Side-chain substitutions in a minibinder against a bacterial uracil-DNA glycosylase-like protein

Target, a uracil-DNA glycosylase-like domain-containing protein: MNIRTELENTVGVQPRIQLNDVDLNPAHIRAILINEVVPADPHQDFYGSREADYLTTTFALFREAGLPVTTIQDLLDAGIYITNAVKIPKTESTVENSAIDVSLPYLKKELSLFPQLKAILLMGDVAKKAFNKITKQTIKKNIVPAISTYKLRNSELYYGDIRVFPSYIMTGKNILIEKSKFAMAAEDIQQMLKLIQD

Starting binder, 75 residues: MPEPTLEELARRYKAFKRALDAALDTGEELLLSPFSDEEELRLDRFSNRYDAAGDEPVLEFMASISDDEVDAILQ

Computed backbone of the complex, before any changes:
Amino acid sequence: MNIRTELENTVGVQPRIQLNDVDLNPAHIRAILINEVVPADPHQDFYGSREADYLTTTFALFREAGLPVTTIQDLLDAGIYITNAVKIPKTESTVENSAIDVSLPYLKKELSLFPQLKAILLMGDVAKKAFNKITKQTIKKNIVPAISTYKLRNSELYYGDIRVFPSYIMTGKNILIEKSKFAMAAEDIQQMLKLIQD
Amino acid sequence: MPEPTLEELARRYKAFKRALDAALDTGEELLLSPFSDEEELRLDRFSNRYDAAGDEPVLEFMASISDDEVDAILQ
């Protein structure tokens, strides 16, 4: 399955929407990581160039969590699909809730593709907000309470049988100088890896 | 209630980060007592914007905040 093709066929084609051009077997995916927003340059996204900005810090965190990754395919082989909640690049004129709402049908479809899904990890506040908008539609309630990530990340949250891991942004260069955030984000990934490998 | 400036958020966030690092190193959650639950959430959201934006002026400002300024916040 190609994710972009599937989403275009089922949700629709829109000029500003950036979708993941990636081939995968949906039956092999056990975890979804949800980043906040697509980058302005699609080559810097997770499935863009081999040395994409979004991969550099994300791979550092996965290696710290104990998964020796060097390519995005290594994550897919481990059963991990990464995507962005907002599928339109942020600009000075961007209204956050409108950008989430335009993107939400695509994100909602992505969450429905994986019959073996065990975990969802939320990378930052926009990802948590977008996820709650979806759960409000499907089960009529928010899953992630409005609490700081430091306190929230130790909560055992569930969407049906799927474990939800509220965590930090992993794609910004600042995570590399944020000692405690780096350690906590890596721990969150490690806990997710333990869950999906069982 | 007036919105804090970016500089006010950055100062409070640098102080929060230092207190959090100390609390995690020692296991003493009381070190976070200068920060209410509402403020912790505000600073968490600030850090997401800061991390996502890659804003070089914010990075330079964060580096310029002195230890004395942070100490004053954490009193």

The site included the target's A146–K151 segment, G124 and D125, and residues between I169 and M184, and the binder met it mainly through helices 1 and 3. All structures and outcomes here were computed rather than measured, and real binding may differ.

The first variant was E29W/D44Y/N48L/Y50L. Binder E29 had grazed target Y150, D44 had hydrogen-bonded to T149, N48 had rested against G124, D125 and I169, and Y50 against N174. Carrying these substitutions, the binder was predicted to be far weaker than the start. No reliable complex emerged to show which was responsible.

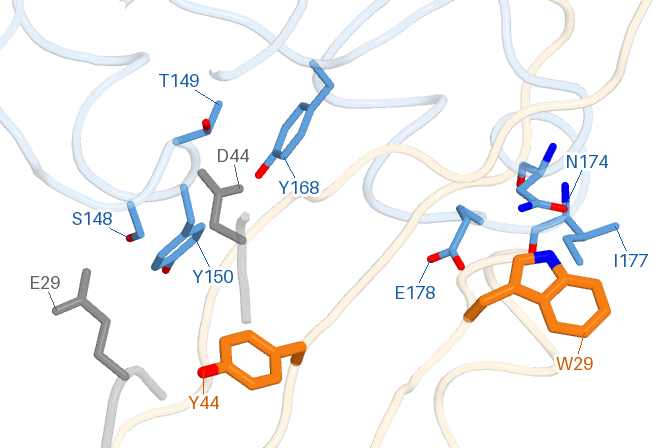
D44Y and E29W are overlaid on the earlier pose near target T149 and Y150, with old side chains gray, new ones orange and target residues blue. Only one of the repeated predictions is pictured each time, with dashes for its possible hydrogen bonds; the text counts only contacts that most of the models share.

D25T/D37E/E40D/D44S altered four binder acids. D25 had paired with target K179, D37 and E40 with K151, and D44 had bonded to T149. With these in place, the binder was expected to underperform the start badly. Its placement was uncertain, but these polar contacts may depend on side-chain length as well as charge.

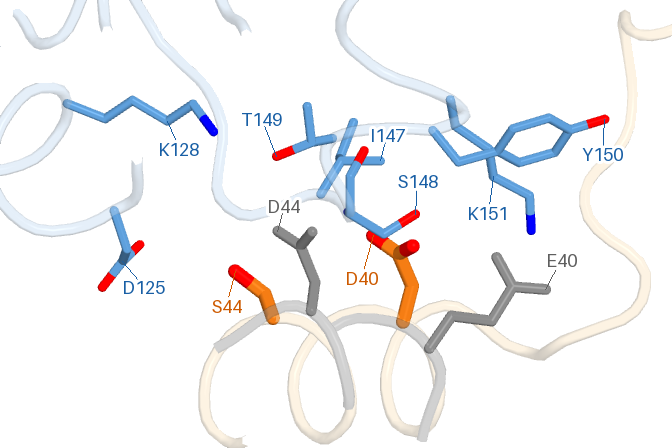
D44S and E40D are overlaid on the earlier pose near target S148, T149 and K151.

E29Y/L41H/N48I/L59S revisited binder positions 29 and 48 and replaced two leucines, L41 against target A146 and I147, and L59 against N174. The modelled binder held the target much less firmly than the start. It took no dependable position, leaving lost leucine packing as just one possible cause.

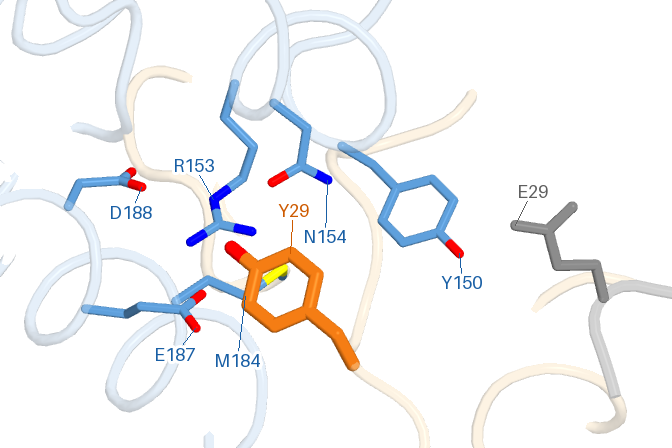
E29Y is overlaid on the earlier pose near target Y150 and M184.

L24Y/S33G/N48D/D51I changed binder N48 along with L24, which lay on target S180 and M184, and D51, which paired with K181. Binder S33 had no lasting contact. Under this variant, interaction was predicted to be strongly disfavoured relative to the start. The complex was too uncertain to explain why.

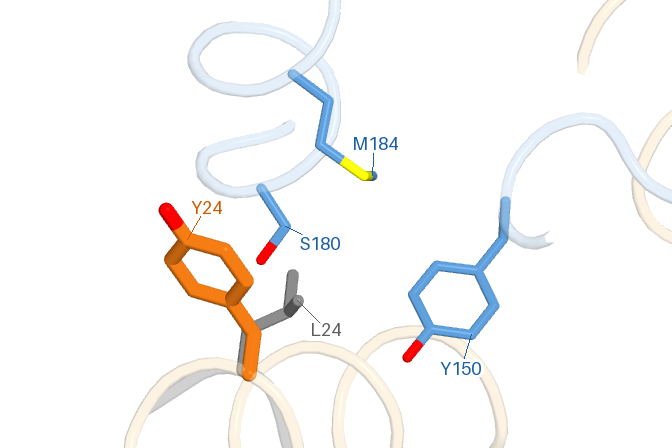
L24Y is overlaid on the earlier pose near target Y150, S180 and M184.

L41D/L59I changed only the binder leucines facing target A146, I147 and N174. In this variant, the computed hold was far weaker than at the start. No trustworthy contacts resulted, though a charge beside nonpolar side chains seemed a likelier cause than the conservative isoleucine.

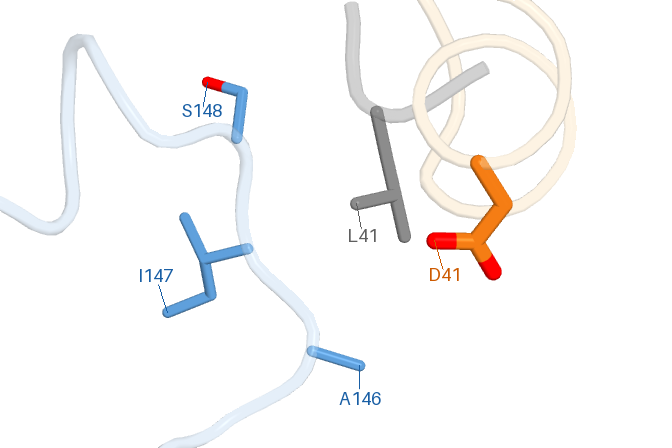
L41D is overlaid on the earlier pose near target A146 and I147.

Y13Q/D21N/Y50D/D51L replaced binder Y13, which hydrogen-bonded to target E178 and K181, and D21, which bonded to S180, along with Y50 and D51. Carrying these, the design was predicted to be a much weaker binder than the start. It could not be placed reliably, perhaps because several neighbouring polar contacts were disturbed together.

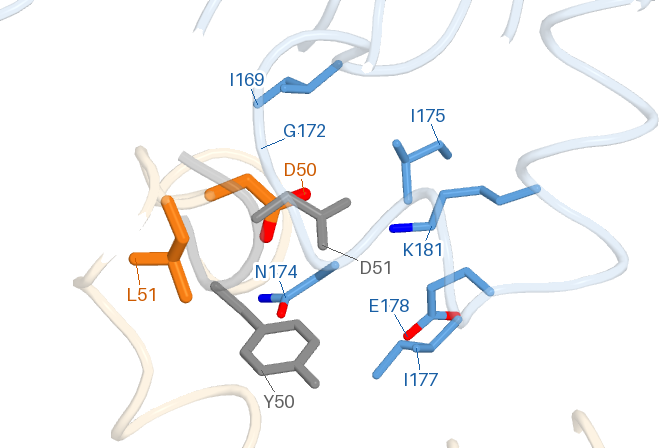
Y50D and D51L are overlaid on the earlier pose near target N174, E178 and K181.

Next came K17H/L32E/S47M/D51E. Binder K17 had paired with target E178, L32 had leaned on Y150, and S47 and D51 had engaged K181. With these in place, the modelled binder underperformed the start. H17 reached target S180 and K181, and E51 kept the K181 salt bridge, but the former contacts of binder positions 17, 32, 47 and 50 disappeared. New contacts from binder F16 and L30 to target Y150 apparently did not compensate.

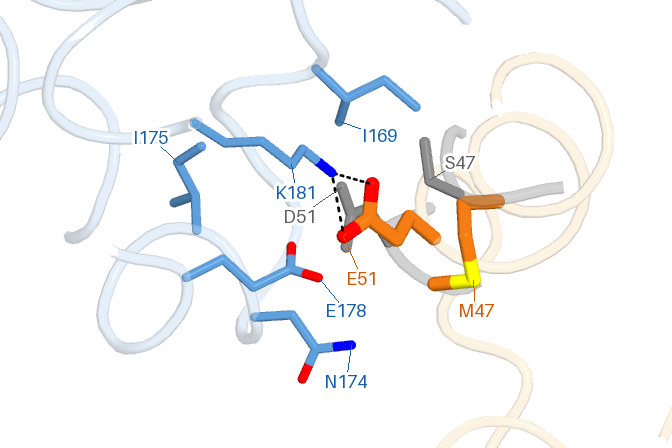
D51E and S47M are shown near target N174, E178 and K181.

D37Y/D44Q/R45N/S47D replaced the binder's salt-bridge partners for target K151 and D125, and its hydrogen-bond partners for T149 and K181. The binder was predicted to hold the target far less firmly than the start. Its new contacts were unresolved, but losing the charge pairs plausibly contributed.

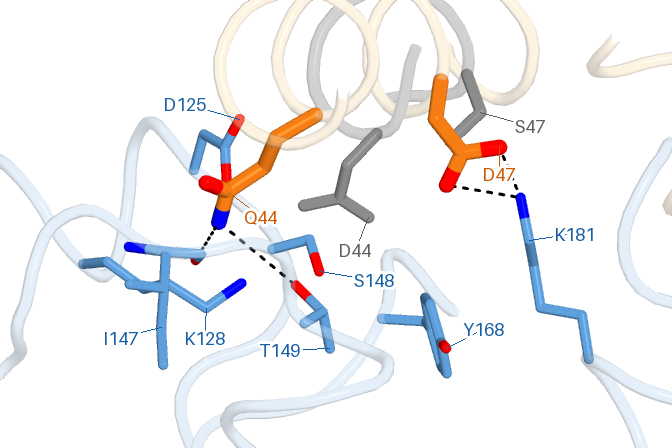
D44Q and S47D are shown near target T149 and K181.

L24W/R42E/D51I/S66P changed binder L24, beside target M184, and D51, beside K181, plus two residues without regular contacts. Under this variant, computed interaction was heavily disfavoured compared with the start. No credible arrangement emerged to separate effects at the interface from effects on the fold.

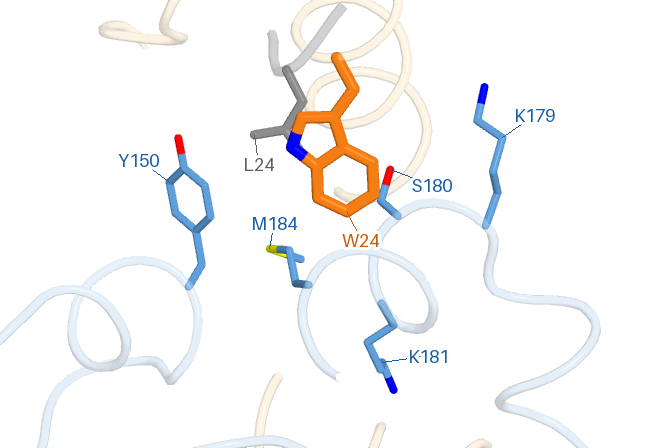
L24W is overlaid on the earlier pose near target S180 and M184.

L24R/R45G replaced the same binder leucine and the arginine paired with target D125. In this variant, the predicted hold was much weaker than at the start, and the complex was poorly defined. The lost salt bridge, a helix-loosening glycine or a charge beside target M184 could each have mattered.

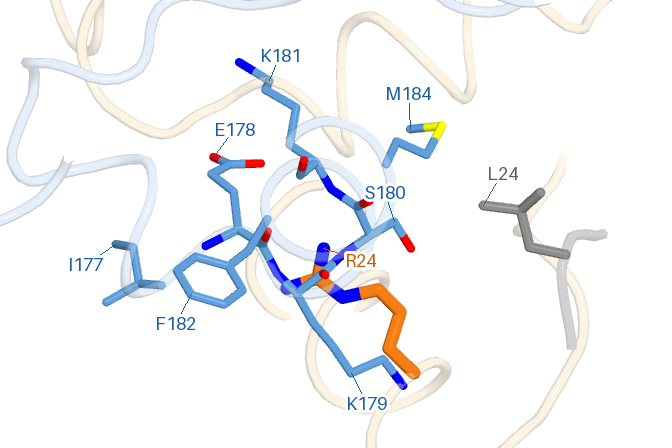
L24R is overlaid on the earlier pose near target K179, S180 and M184.

L9Q/K17M/E40T/N48D followed. Binder K17 and E40 had paired with target E178 and K151, N48 had lain against D125, and L9 had no persistent contact. Carrying these, the binder was expected to be far weaker than the start. No reliable geometry was obtained, although removing both salt bridges offered a possible reason.

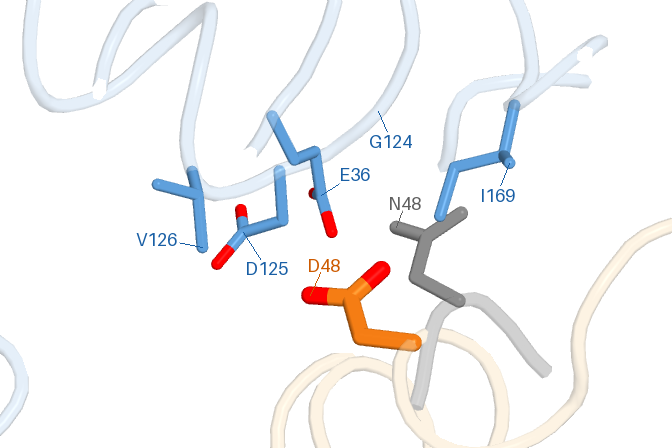
N48D is overlaid on the earlier pose near target G124, D125 and I169.

L20Y/E40Y/D44T/Y50L replaced binder L20, against target Y150, the two acids engaging S148, T149 and K151, and Y50, against N174. With these in place, the modelled binder fell far short of the start. Its position was unsettled, possibly reflecting the loss of the acids.

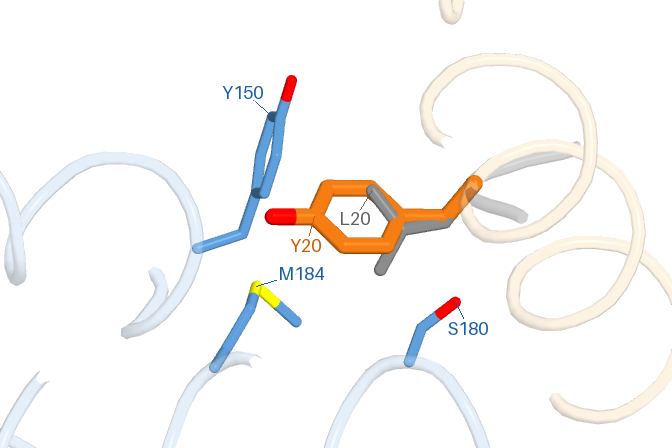
L20Y is overlaid on the earlier pose near target Y150 and M184.

L30D/N48D changed binder L30, which had no stable contact, and N48, against target G124, D125 and I169. The binder was predicted to hold the target far more firmly than the start and became the best design so far. D48 hydrogen-bonded to the backbone of target D125, while D30 found no partner. Binder R49 gained target E36 and T94, and binder Y50 shifted from N174 to S93. A carboxylate accepts backbone hydrogen bonds well, which may explain the gain. However, neither substitution was tested alone, and N48D had fared poorly in other combinations.

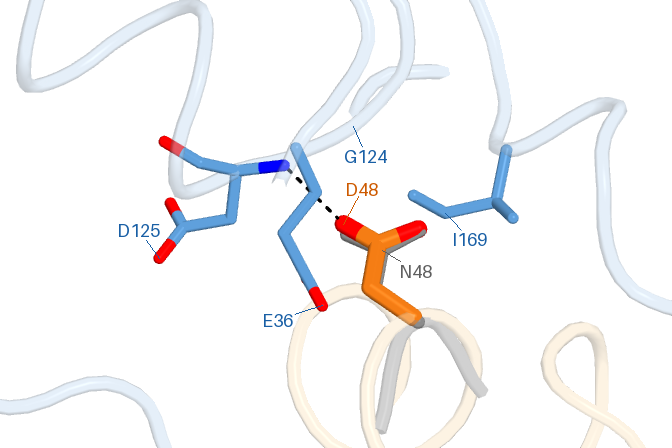
N48D is shown near target E36, G124, D125 and I169.

K17R/L24W/D51I/A52S was added to that design. Binder K17 had paired with target E178, L24 had touched S180 and M184, and A52 had touched I169. Binder D51 had bonded to N174 and K181 but sat near the like-charged E178. Under this variant, predicted interaction was favoured, making it the best design so far.

Binder W24 extended its packing to target A183, R17 and S52 kept their predecessors' partners, and I51 lay against N174, retaining a backbone hydrogen bond. Binder D21 gained a bond to the S180 backbone, while R49 lost target E36. Broader packing and relief of repulsion probably outweighed the lost salt bridges. L24W/D51I had done badly alongside R42E/S66P, suggesting that those companions, or the absence of L30D/N48D, had mattered.

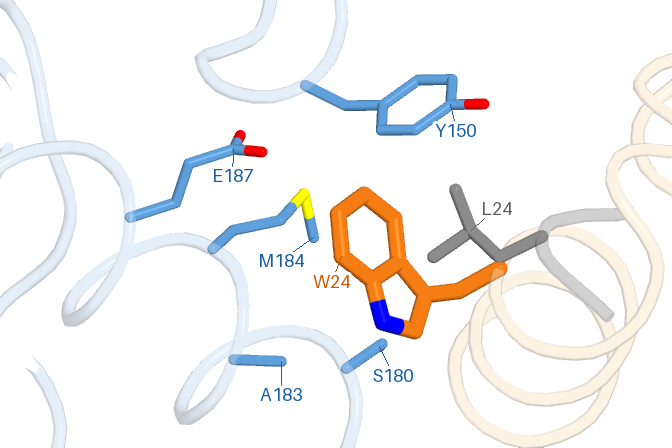
L24W is shown near target S180, A183 and M184.

On this background, L32I/L41Y/D48H/I51L altered the binder's partners for target Y150, A146 and I147, D125, and N174, respectively. The computed hold was weaker than that of the best design so far. Y41 kept its packing and H48 still bonded to the D125 backbone, but I32 lost target Y150 and L51 only brushed N174 and E178. Leucine and isoleucine differ only in branching, so shape may have mattered at those positions.

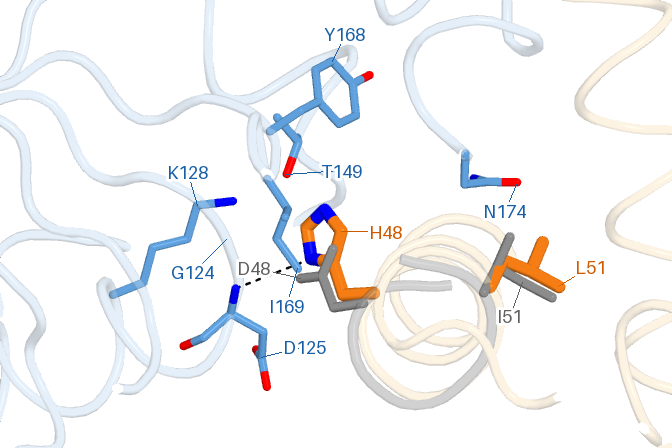
D48H and I51L are shown near target D125, I169 and N174.

L20N/D21H/D37G/E40W replaced binder L20, against target Y150 and M184, D21, bonded to S180, and both acids paired with K151. Carrying these, the binder was predicted to be far weaker than the best design so far. No convincing complex formed, plausibly because nonpolar packing and charge pairing were removed together.

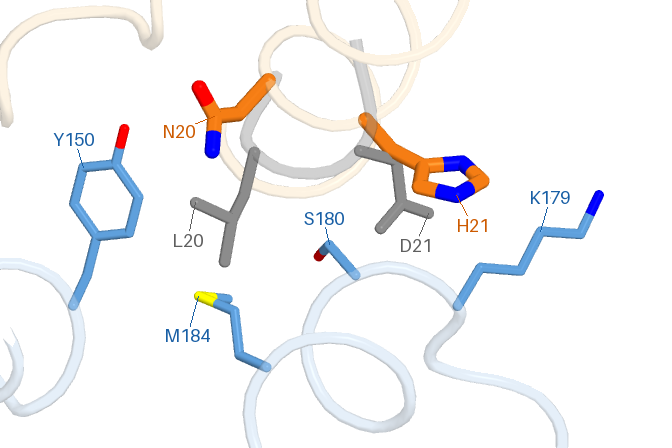
D21H and L20N are overlaid on the earlier pose near target Y150, S180 and M184.

The best design overall carried K17R/L24W/L30D/N48D/D51I/A52S and was predicted to be far better than the start, with a confidently modelled interface.

Its sequence was: MPEPTLEELARRYKAFRRALDAAWDTGEEDLLSPFSDEEELRLDRFSDRYISAGDEPVLEFMASISDDEVDAILQ

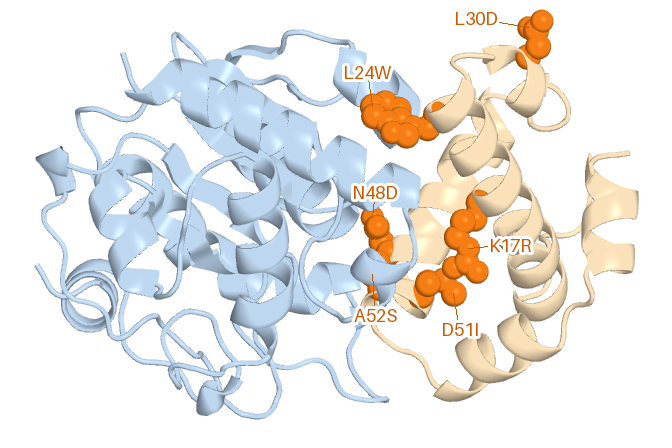
The final complex is shown with the target pale blue, the binder pale orange and substituted side chains as orange spheres.

On binder helix 3, the predictions favoured acids at 37 and 40 for target K151, aspartate at 44 for T149, arginine at 45 for D125, and a hydrogen-bond acceptor at 48 for the D125 backbone, best seen as aspartate alongside D30. Nonpolar packing came from binder L20 and L32 on target Y150, L41 on A146 and I147, a large W24 over A183 and M184, and an uncharged I51 against N174. Binder Y13, R17, D21 and S47 supplied polar partners for target E178, S180 and K181.

Because substitutions always came in groups, these individual preferences remained inferences. The predictions disfavoured combinations that altered the acids facing target S148–K151, removed binder R45, or put polar or charged side chains at the binder's packing positions 20, 24, 32 and 41.